# Nanobody variants against a YlxR family protein

Target, a YlxR family protein: MGNYPASGARAESKTPWGKEPGDGAGDASRDRPERKGPVRTCVACREEAGRAELIRFVRRPDGSVVVDASGRQPGRGAYLHAAPACLELARKRRALDRALGAPVPPEVWSQIER

Starting nanobody (VHH), numbered sequentially along the chain: EVQVVESGGGLVQPGGSLRLSCAASGFILSIFLVTIGWYRQAPGNQHERVAIIINNGWTDYPDSVKGRFTISRDNAKNTGYLQMNSLKSEDTAVYYCATREPLSPHEKLWYWGQGTQVTVSS

The predicted pose of the binder on its target:
Amino acid sequence: MGNYPASGARAESKTPWGKEPGDGAGDASRDRPERKGPVRTCVACREEAGRAELIRFVRRPDGSVVVDASGRQPGRGAYLHAAPACLELARKRRALDRALGAPVPPEVWSQIER
Amino acid sequence: EVQVVESGGGLVQPGGSLRLSCAASGFILSIFLVTIGWYRQAPGNQHERVAIIINNGWTDYPDSVKGRFTISRDNAKNTGYLQMNSLKSEDTAVYYCATREPLSPHEKLWYWGQGTQVTVSS
């Protein structure tokens, strides 16, 4: 159980309603956008995912590099999973820098990690 | 370890408003990079999702609450919110916040709070 009595306790793969045989209360498909729209490749792991599953980094026309939370900012984009493994690998290998053709400043990374 | 705590529930008259909070801690990533969902369950009913916001800011709501409920988050406070307006007696339920921080591209682990009671008096 999501452990109602154990406030704030992690319930790995278990909902407050008990274990479900399917995909978490049937709502998990609505929790994850399906691959119905454009797909993009994560620059770190090289796997395709729907664009809604990826962080978009953009090099804007003025040359600055930012996280594009809206997905609509103009400029050259690169995509990366919002997962520690992919973020670490991309930083270590400078994968975003190469994809964007510009250095990713340290403050962009600190904006993502807490 | 990741922890999620709901607050803001209570007793309210029909037509009233409440704002629920979902305080999250223990994440490696900023809250704007995780999925936050609000779910509810009333006695005798199946649970239902009433709001979701994903890492790119996209939101969705079922018809039963669309236009009345608004999900949001505050990255600086690491907190998600559910604004509930025009409350009806059928909104009476325990409300749960659920968050997902991906551990890998293929892992989808959810963290649930204890729930907060919302009662809309008839």
């Amino acid at each position: 159980m999501g452990n109602y009595p154990a406030s704030g306790a992690r319930a790995e793969s278990k909902t407050p309603w008990g274990k479900e045989p399917g995909d978490g209360a049937g709502d998990a498909s609505r929790d994850r956008p399906e691959r119905k729209g454009p797909v993009r490749t994560c620059v770190a792991c090289r796997e395709e995912a729907g664009r809604a599953e990826l962080i978009r980094f953009v090099r804007r026309p003025d040359g600055s590099v930012v996280v594009d939370a809206s997905g609509r900012q103009p400029g050259r984009g690169a995509y990366l999973h919002a997962a520690p493994a992919c973020l670490e690998l991309a930083r270590k290998r400078r994968a975003l820098d190469r994809a964007l053709g510009a250095p990713v400043p340290p403050e962009v990374w600190s904006q993502i990690e807490r | 370890e990741v922890q999620v705590v709901e607050s803001g529930g209570g007793l309210v008259q029909p037509g009233g408003s409440l704002r629920l909070s979902c305080a999250a801690s223990g994440f490696i990533l900023s809250i704007f990079l995780v999925t936050i969902g609000w779910y509810r369950q009333a006695p005798g009913n199946q649970h239902e999702r009433v709001a979701i916001i994903i890492n790119n800011g996209w939101t969705d709501y079922p018809d039963s609450v669309k236009g009345r409920f608004t999900i949001s988050r505050d990255n600086a406070k690491n907190t998600g919110y559910l604004q509930m307006n025009s409350l009806k007696s059928e909104d009476t339920a325990v409300y749960y916040c659920a968050t997902r921080e991906p551990l890998s591209p293929h892992e989808k682990l959810w963290y649930w709070g204890q729930g907060t009671q919302v009662t809309v008096s008839s």

All structures and binding outcomes here are computed predictions, with no affinity measurements behind them.

## Step 1: Ser30Gly

Ser30Gly, in the binder's CDR1, was predicted to be deleterious relative to the starting design, the initial baseline. Serine had hydrogen-bonded to the backbone of target Gln111 and Ile112 and rested against Ile112 and Arg114. The variant could not be placed reliably on the target. Glycine lacks the hydroxyl and makes a loop more flexible, and either change may have mattered.

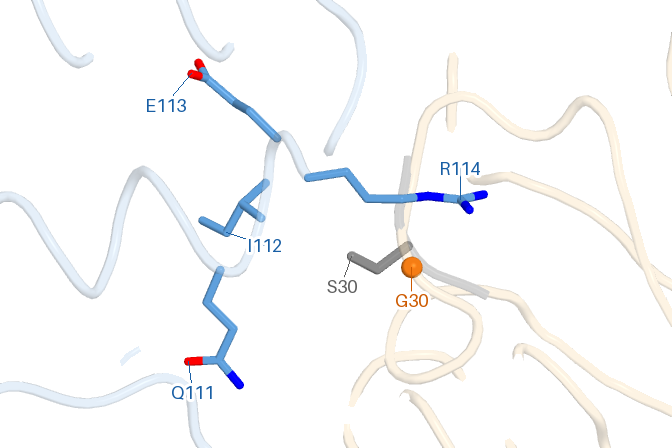
Ser30Gly near target Gln111, Ile112 and Arg114, with the old side chain in gray, the new residue in orange and target residues in blue. In every panel, a dashed line is a polar contact in that particular model; the text follows the consensus of the predictions, so the two can differ.

## Step 2: His106Tyr

The CDR3 replacement His106Tyr underperformed the baseline in silico. Histidine had only grazed target Glu47, and no dependable binding arrangement emerged with tyrosine. The larger ring may have been hard to accommodate, but so light a contact did not explain the result.

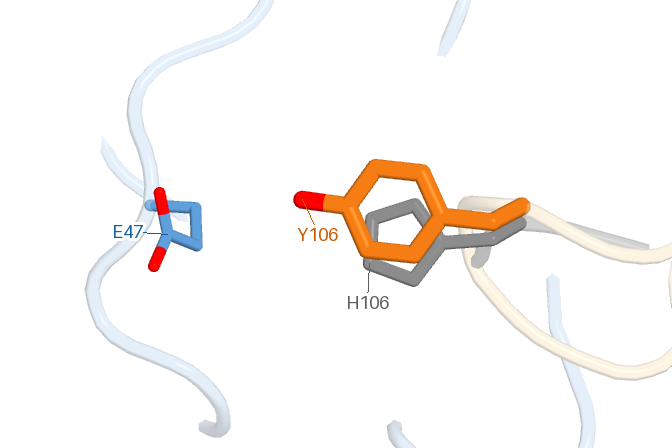
His106Tyr beside target Glu47.

## Step 3: Phe32Tyr

With Phe32Tyr in CDR1, the nanobody was expected to be a weaker binder. Phenylalanine had lain against target Gln111 and Ile112, whereas the variant's position was uncertain. Tyrosine adds only a hydroxyl, which suggested that extra length or polarity was unwelcome next to the isoleucine.

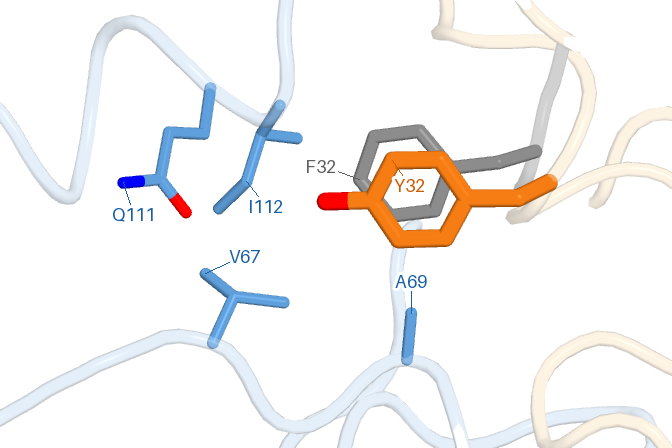
Phe32Tyr with target Val67, Ala69, Gln111 and Ile112.

## Step 4: Arg100Tyr

Arg100Tyr, in CDR3, was predicted to be neutral and was not kept. The binder's arginine had sat close to another positive charge, target Arg32, while tyrosine found no lasting partner. Binder His47 gained a hydrogen bond to target Trp17, but binder Ser30 and Asn75 lost hydrogen bonds to target Ile112 and Arg114, respectively. Any relief from charge repulsion may have been offset by those losses.

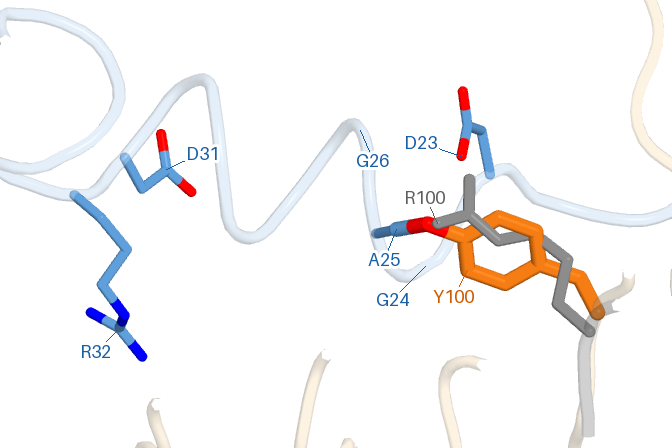
Arg100Tyr with target Asp23 to Gly26, Asp31 and Arg32.

## Step 5: Leu103Asn

Leu103Asn, also in CDR3, was inferior to the baseline by the score. Leucine had made only marginal contact with target Pro84, yet the asparagine variant had no well-defined binding mode. The contacts gave little explanation, although a nonpolar side chain here might have helped shape the loop.

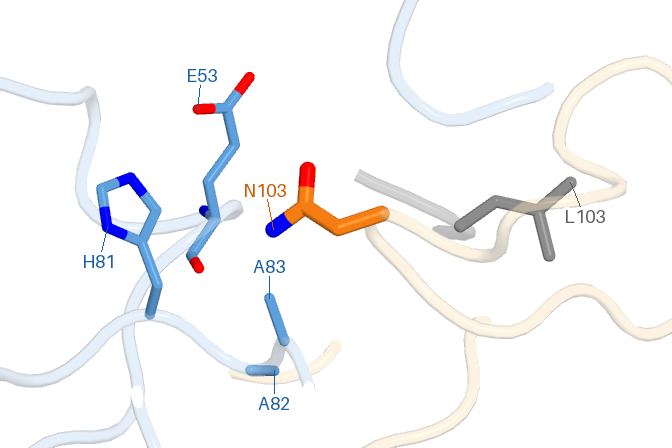
Leu103Asn near target Glu53, His81, Ala82 and Ala83.

## Step 6: Leu29Asp

In CDR1, Leu29Asp was predicted to be deleterious. Leucine had leaned on target Pro84, and with aspartate the complex could not be modelled with confidence. A carboxylate is costly to remove from water, and the nonpolar proline ring probably offered nothing in return.

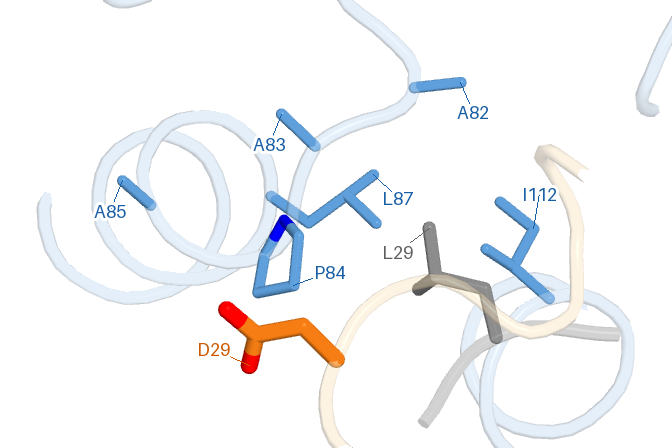
Leu29Asp, laid onto the baseline's pose, with target Ala82 to Ala85, Leu87 and Ile112.

## Step 7: Ser30Phe

The CDR1 variant Ser30Phe underperformed in silico. It gave up the hydroxyl that had bonded to the backbone of target Gln111 and Ile112, and its placement was unresolved. Together with the glycine result, this suggested a preference for a small polar side chain so close to the target's main chain.

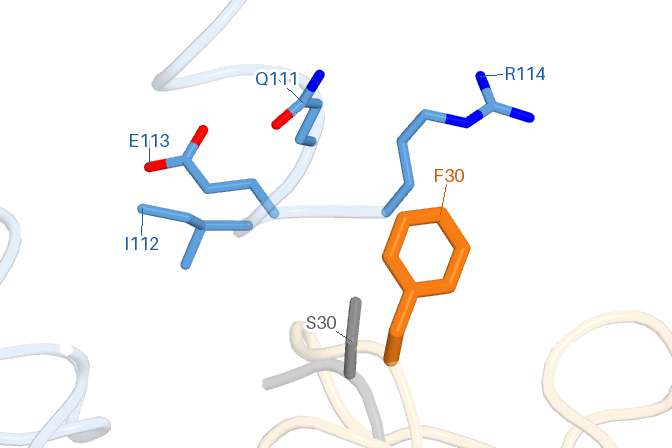
Ser30Phe alongside target Gln111 to Arg114.

## Step 8: Pro105Leu

Pro105Leu, in CDR3, was expected to give a weaker binder than the baseline. Proline had nestled against target His81 and Cys86, while leucine yielded no trustworthy complex. Both residues are nonpolar, so the difference more likely lay in proline's compact shape or its restraint of the backbone.

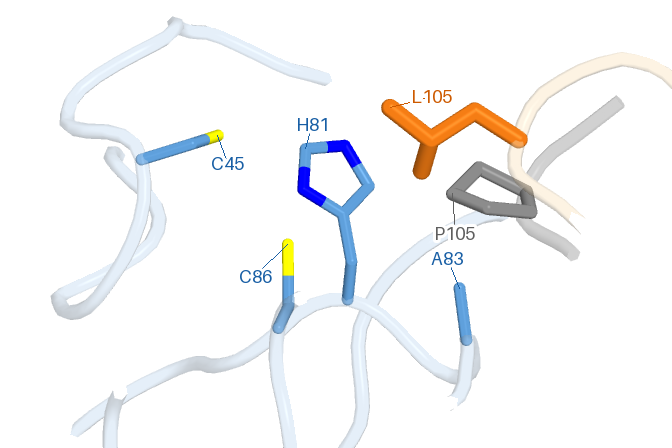
Pro105Leu with target Cys45, His81, Ala83 and Cys86.

## Step 9: Leu29Gly

By the score, Leu29Gly in CDR1 was inferior. It removed the side chain that had met target Pro84, and the nanobody's orientation became uncertain. Since glycine carries no charge, the loss of nonpolar bulk was a plausible cause shared with the aspartate variant.

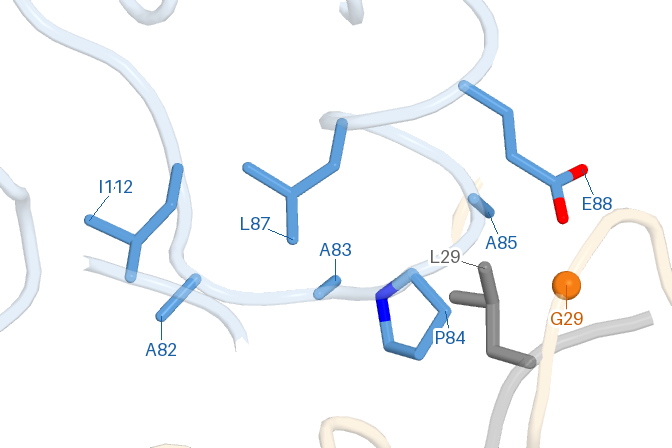
Leu29Gly near target Ala82 to Ala85, Leu87 and Ile112.

## Step 10: Pro102Met

Pro102Met, in CDR3, outperformed the starting design in silico and became the new baseline. Proline had only skimmed target Ala82, Ala83 and Pro84, whereas methionine settled against Glu53 and Ala83. Binder Leu103 gained a main-chain hydrogen bond with target Ala85, and binder Ile28 and Leu29 picked up contacts with target Arg10 and Ala83, respectively.

The longer, flexible side chain may have filled space that proline could not reach while letting the loop adjust. Binder Ser30 lost its side-chain hydrogen bonds and binder Asn75 its bond to target Arg114, so these bonds were apparently dispensable in this setting.

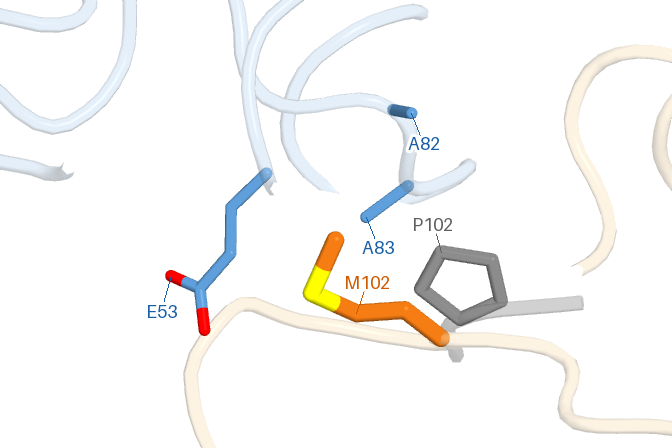
Pro102Met with target Glu53, Ala82 and Ala83.

## Step 11: Leu29Val

Made on the Met102 baseline, Leu29Val in CDR1 was predicted to be deleterious. Leucine by then covered a nonpolar patch of target Ala82, Ala83, Pro84 and Leu87, while valine merely brushed Leu87, Ile112 and Arg114. Binder Ser30 regained a hydrogen bond to target Gln111, but contacts with target Arg10 and Glu12 were lost elsewhere. As with aspartate and glycine, the replacement seemed to lack leucine's hydrophobic reach.

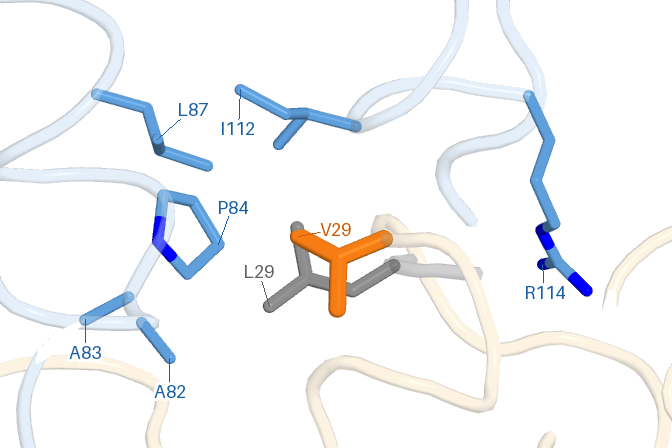
Leu29Val with target Ala82 to Pro84, Leu87, Ile112 and Arg114.

## Step 12: Tyr111Pro

The nanobody with Tyr111Pro in CDR3 was expected to be a much weaker binder. Tyrosine had rested on target Glu12, and no reliable arrangement was found with proline. Besides removing the aromatic ring, proline lacks an amide hydrogen and restricts the backbone, which may have distorted this end of the loop.

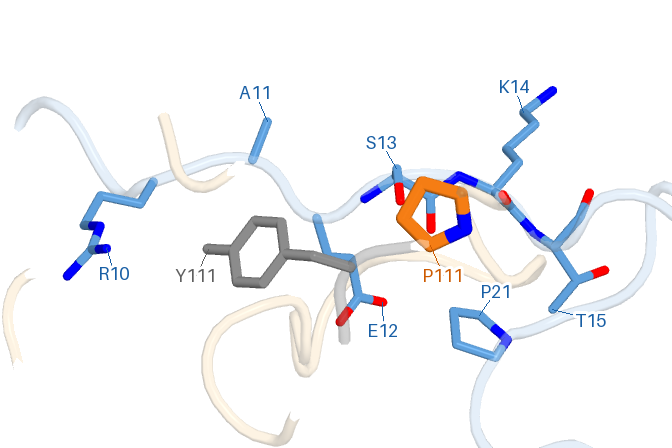
Tyr111Pro, superposed on the baseline's pose, with target Arg10 to Thr15 and Pro21.

## Step 13: Pro105Glu

Pro105Glu, in CDR3, underperformed in silico by a wide margin. Proline had still been seated on target His81 and Cys86, and the variant had no clear binding mode. Like leucine, glutamate gave up the rigid ring, and its charge may have added a penalty. The two were made on different baselines, however, so the sizes of their losses were not directly comparable.

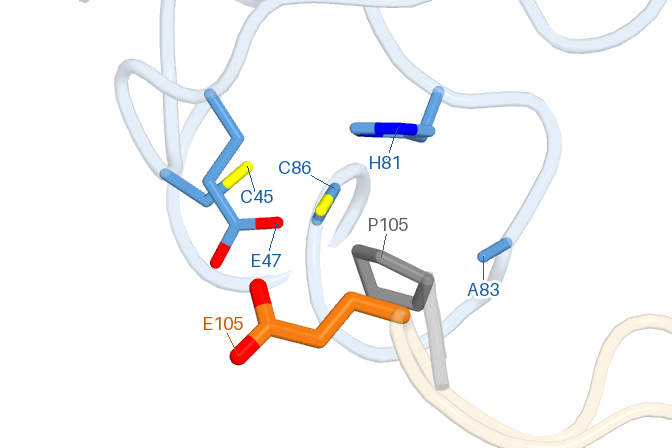
Pro105Glu, overlaid on the baseline's pose, with target Cys45, Glu47, His81 and Cys86.

## Step 14: Leu109Lys

Leu109Lys, in CDR3, was level with the baseline by the score and was not carried forward. Leucine had contacted target Arg10 and Glu12. Lysine held no consistent contact, despite the acidic residue nearby, while binder Ser30 recovered its hydrogen bonds to the backbone of target Gln111 and Ile112. Either the leucine contributed little or the changes balanced out.

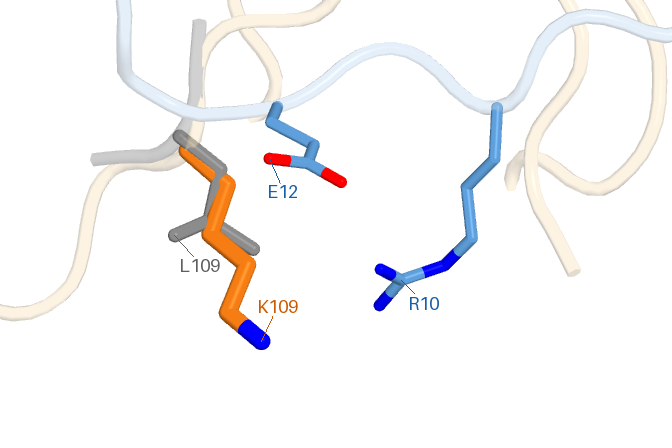
Leu109Lys beside target Arg10 and Glu12.

## Step 15: Asn56Asp

Asn56Asp, in CDR2, was predicted to be beneficial and joined Met102 in the baseline. Asparagine had only lightly touched target Arg51, Ala52 and Ala69, whereas aspartate formed a salt bridge with Arg51. Adding a complementary charge with almost no change in size probably accounted for the gain.

Elsewhere, binder Ile28 reached target Pro5 and binder Ser30 bonded again to target Gln111. Against that, binder Trp110 left target Pro21, and binder Arg49 came close to the like-charged target Arg32.

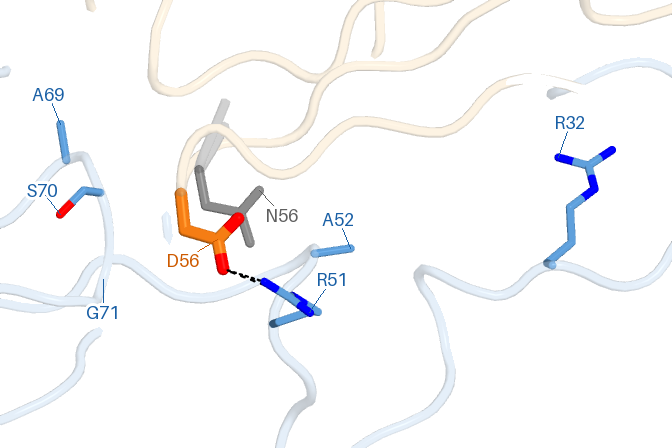
Asn56Asp with target Arg32, Arg51, Ala52 and Ala69.

## Step 16: Trp110Asp

The CDR3 replacement Trp110Asp was inferior to the updated baseline by the score. Tryptophan had lain across target Gly24 and Ala25 and hydrogen-bonded to the Gly24 backbone, while its own main chain bonded to target Glu12 and Ser13. Aspartate kept only glancing contact with target Glu12 and Gly26, and the binder's CDR1 lost contacts with target Pro5, Arg10 and Ala83. A short carboxylate presumably could replace neither the indole's broad surface nor its hydrogen-bond donor.

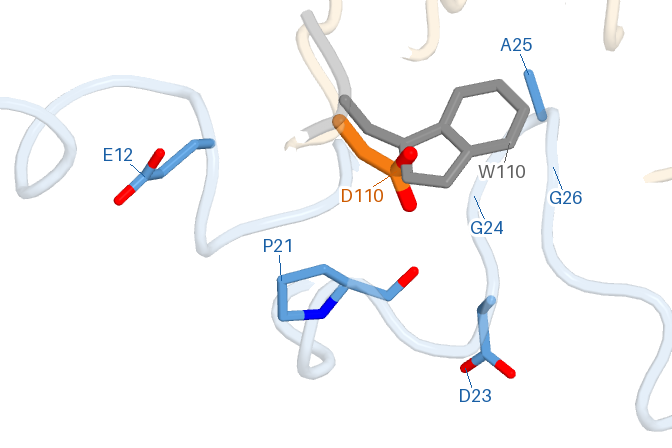
Trp110Asp with target Glu12, Pro21 and Asp23 to Gly26.

## Step 17: Gly57Leu

Gly57Leu, in CDR2, underperformed the baseline in silico. Glycine had scarcely met target Ala69, while leucine packed against Ser70, and new contacts appeared elsewhere with target Ala28, Pro33 and Ala52. Binder Arg49 moved clear of target Arg32 but lost its salbridge partner, target Glu34, and binder Ser30 lost its bond to target Gln111. These mixed changes did not settle the cause, though the turn beside binder Asp56 may have needed glycine's flexibility.

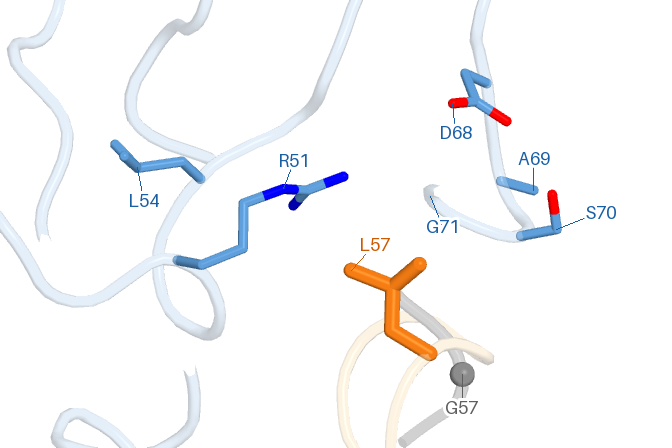
Gly57Leu near target Arg51, Leu54, Ala69 and Ser70.

## The resulting design

The top-ranked variant carried Pro102Met and Asn56Asp. It was expected to be a much stronger binder than the start, and its interface was modelled with moderate confidence.

Final sequence: EVQVVESGGGLVQPGGSLRLSCAASGFILSIFLVTIGWYRQAPGNQHERVAIIINDGWTDYPDSVKGRFTISRDNAKNTGYLQMNSLKSEDTAVYYCATREMLSPHEKLWYWGQGTQVTVSS

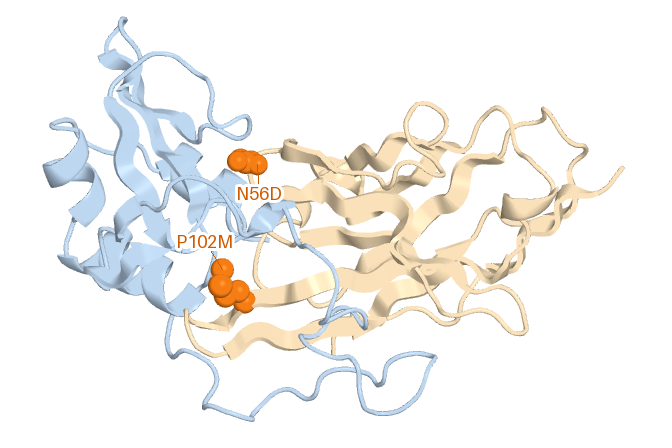
The whole final complex, with the target in pale blue, the binder in pale orange and the side chains of binder Asp56 and Met102 as orange spheres.

## What the predictions favored

Around target His81 to Leu87, the predictions favored well-fitted nonpolar side chains on the binder: leucine at 29 and 103, methionine at 102 and proline at 105. Near target Gln111 and Ile112, they favored a small polar serine at binder position 30 and phenylalanine over tyrosine at 32. Target Arg51 was best met by an acidic residue at 56, and target Gly24 and Ala25 by tryptophan at 110. In the model, binder framework residues Tyr39, Gln41, His47, Tyr96 and Trp112 also surrounded target Trp17, although no step tested them.

The predictions argued most strongly against proline at binder position 111 and glutamate at 105. They also disfavored shortening or charging Leu29, removing or greatly enlarging the Ser30 side chain, and placing tyrosine at 106, aspartate at 110 or leucine at 57. Binder positions 100 and 109 each tolerated the replacement tried, with no predicted gain.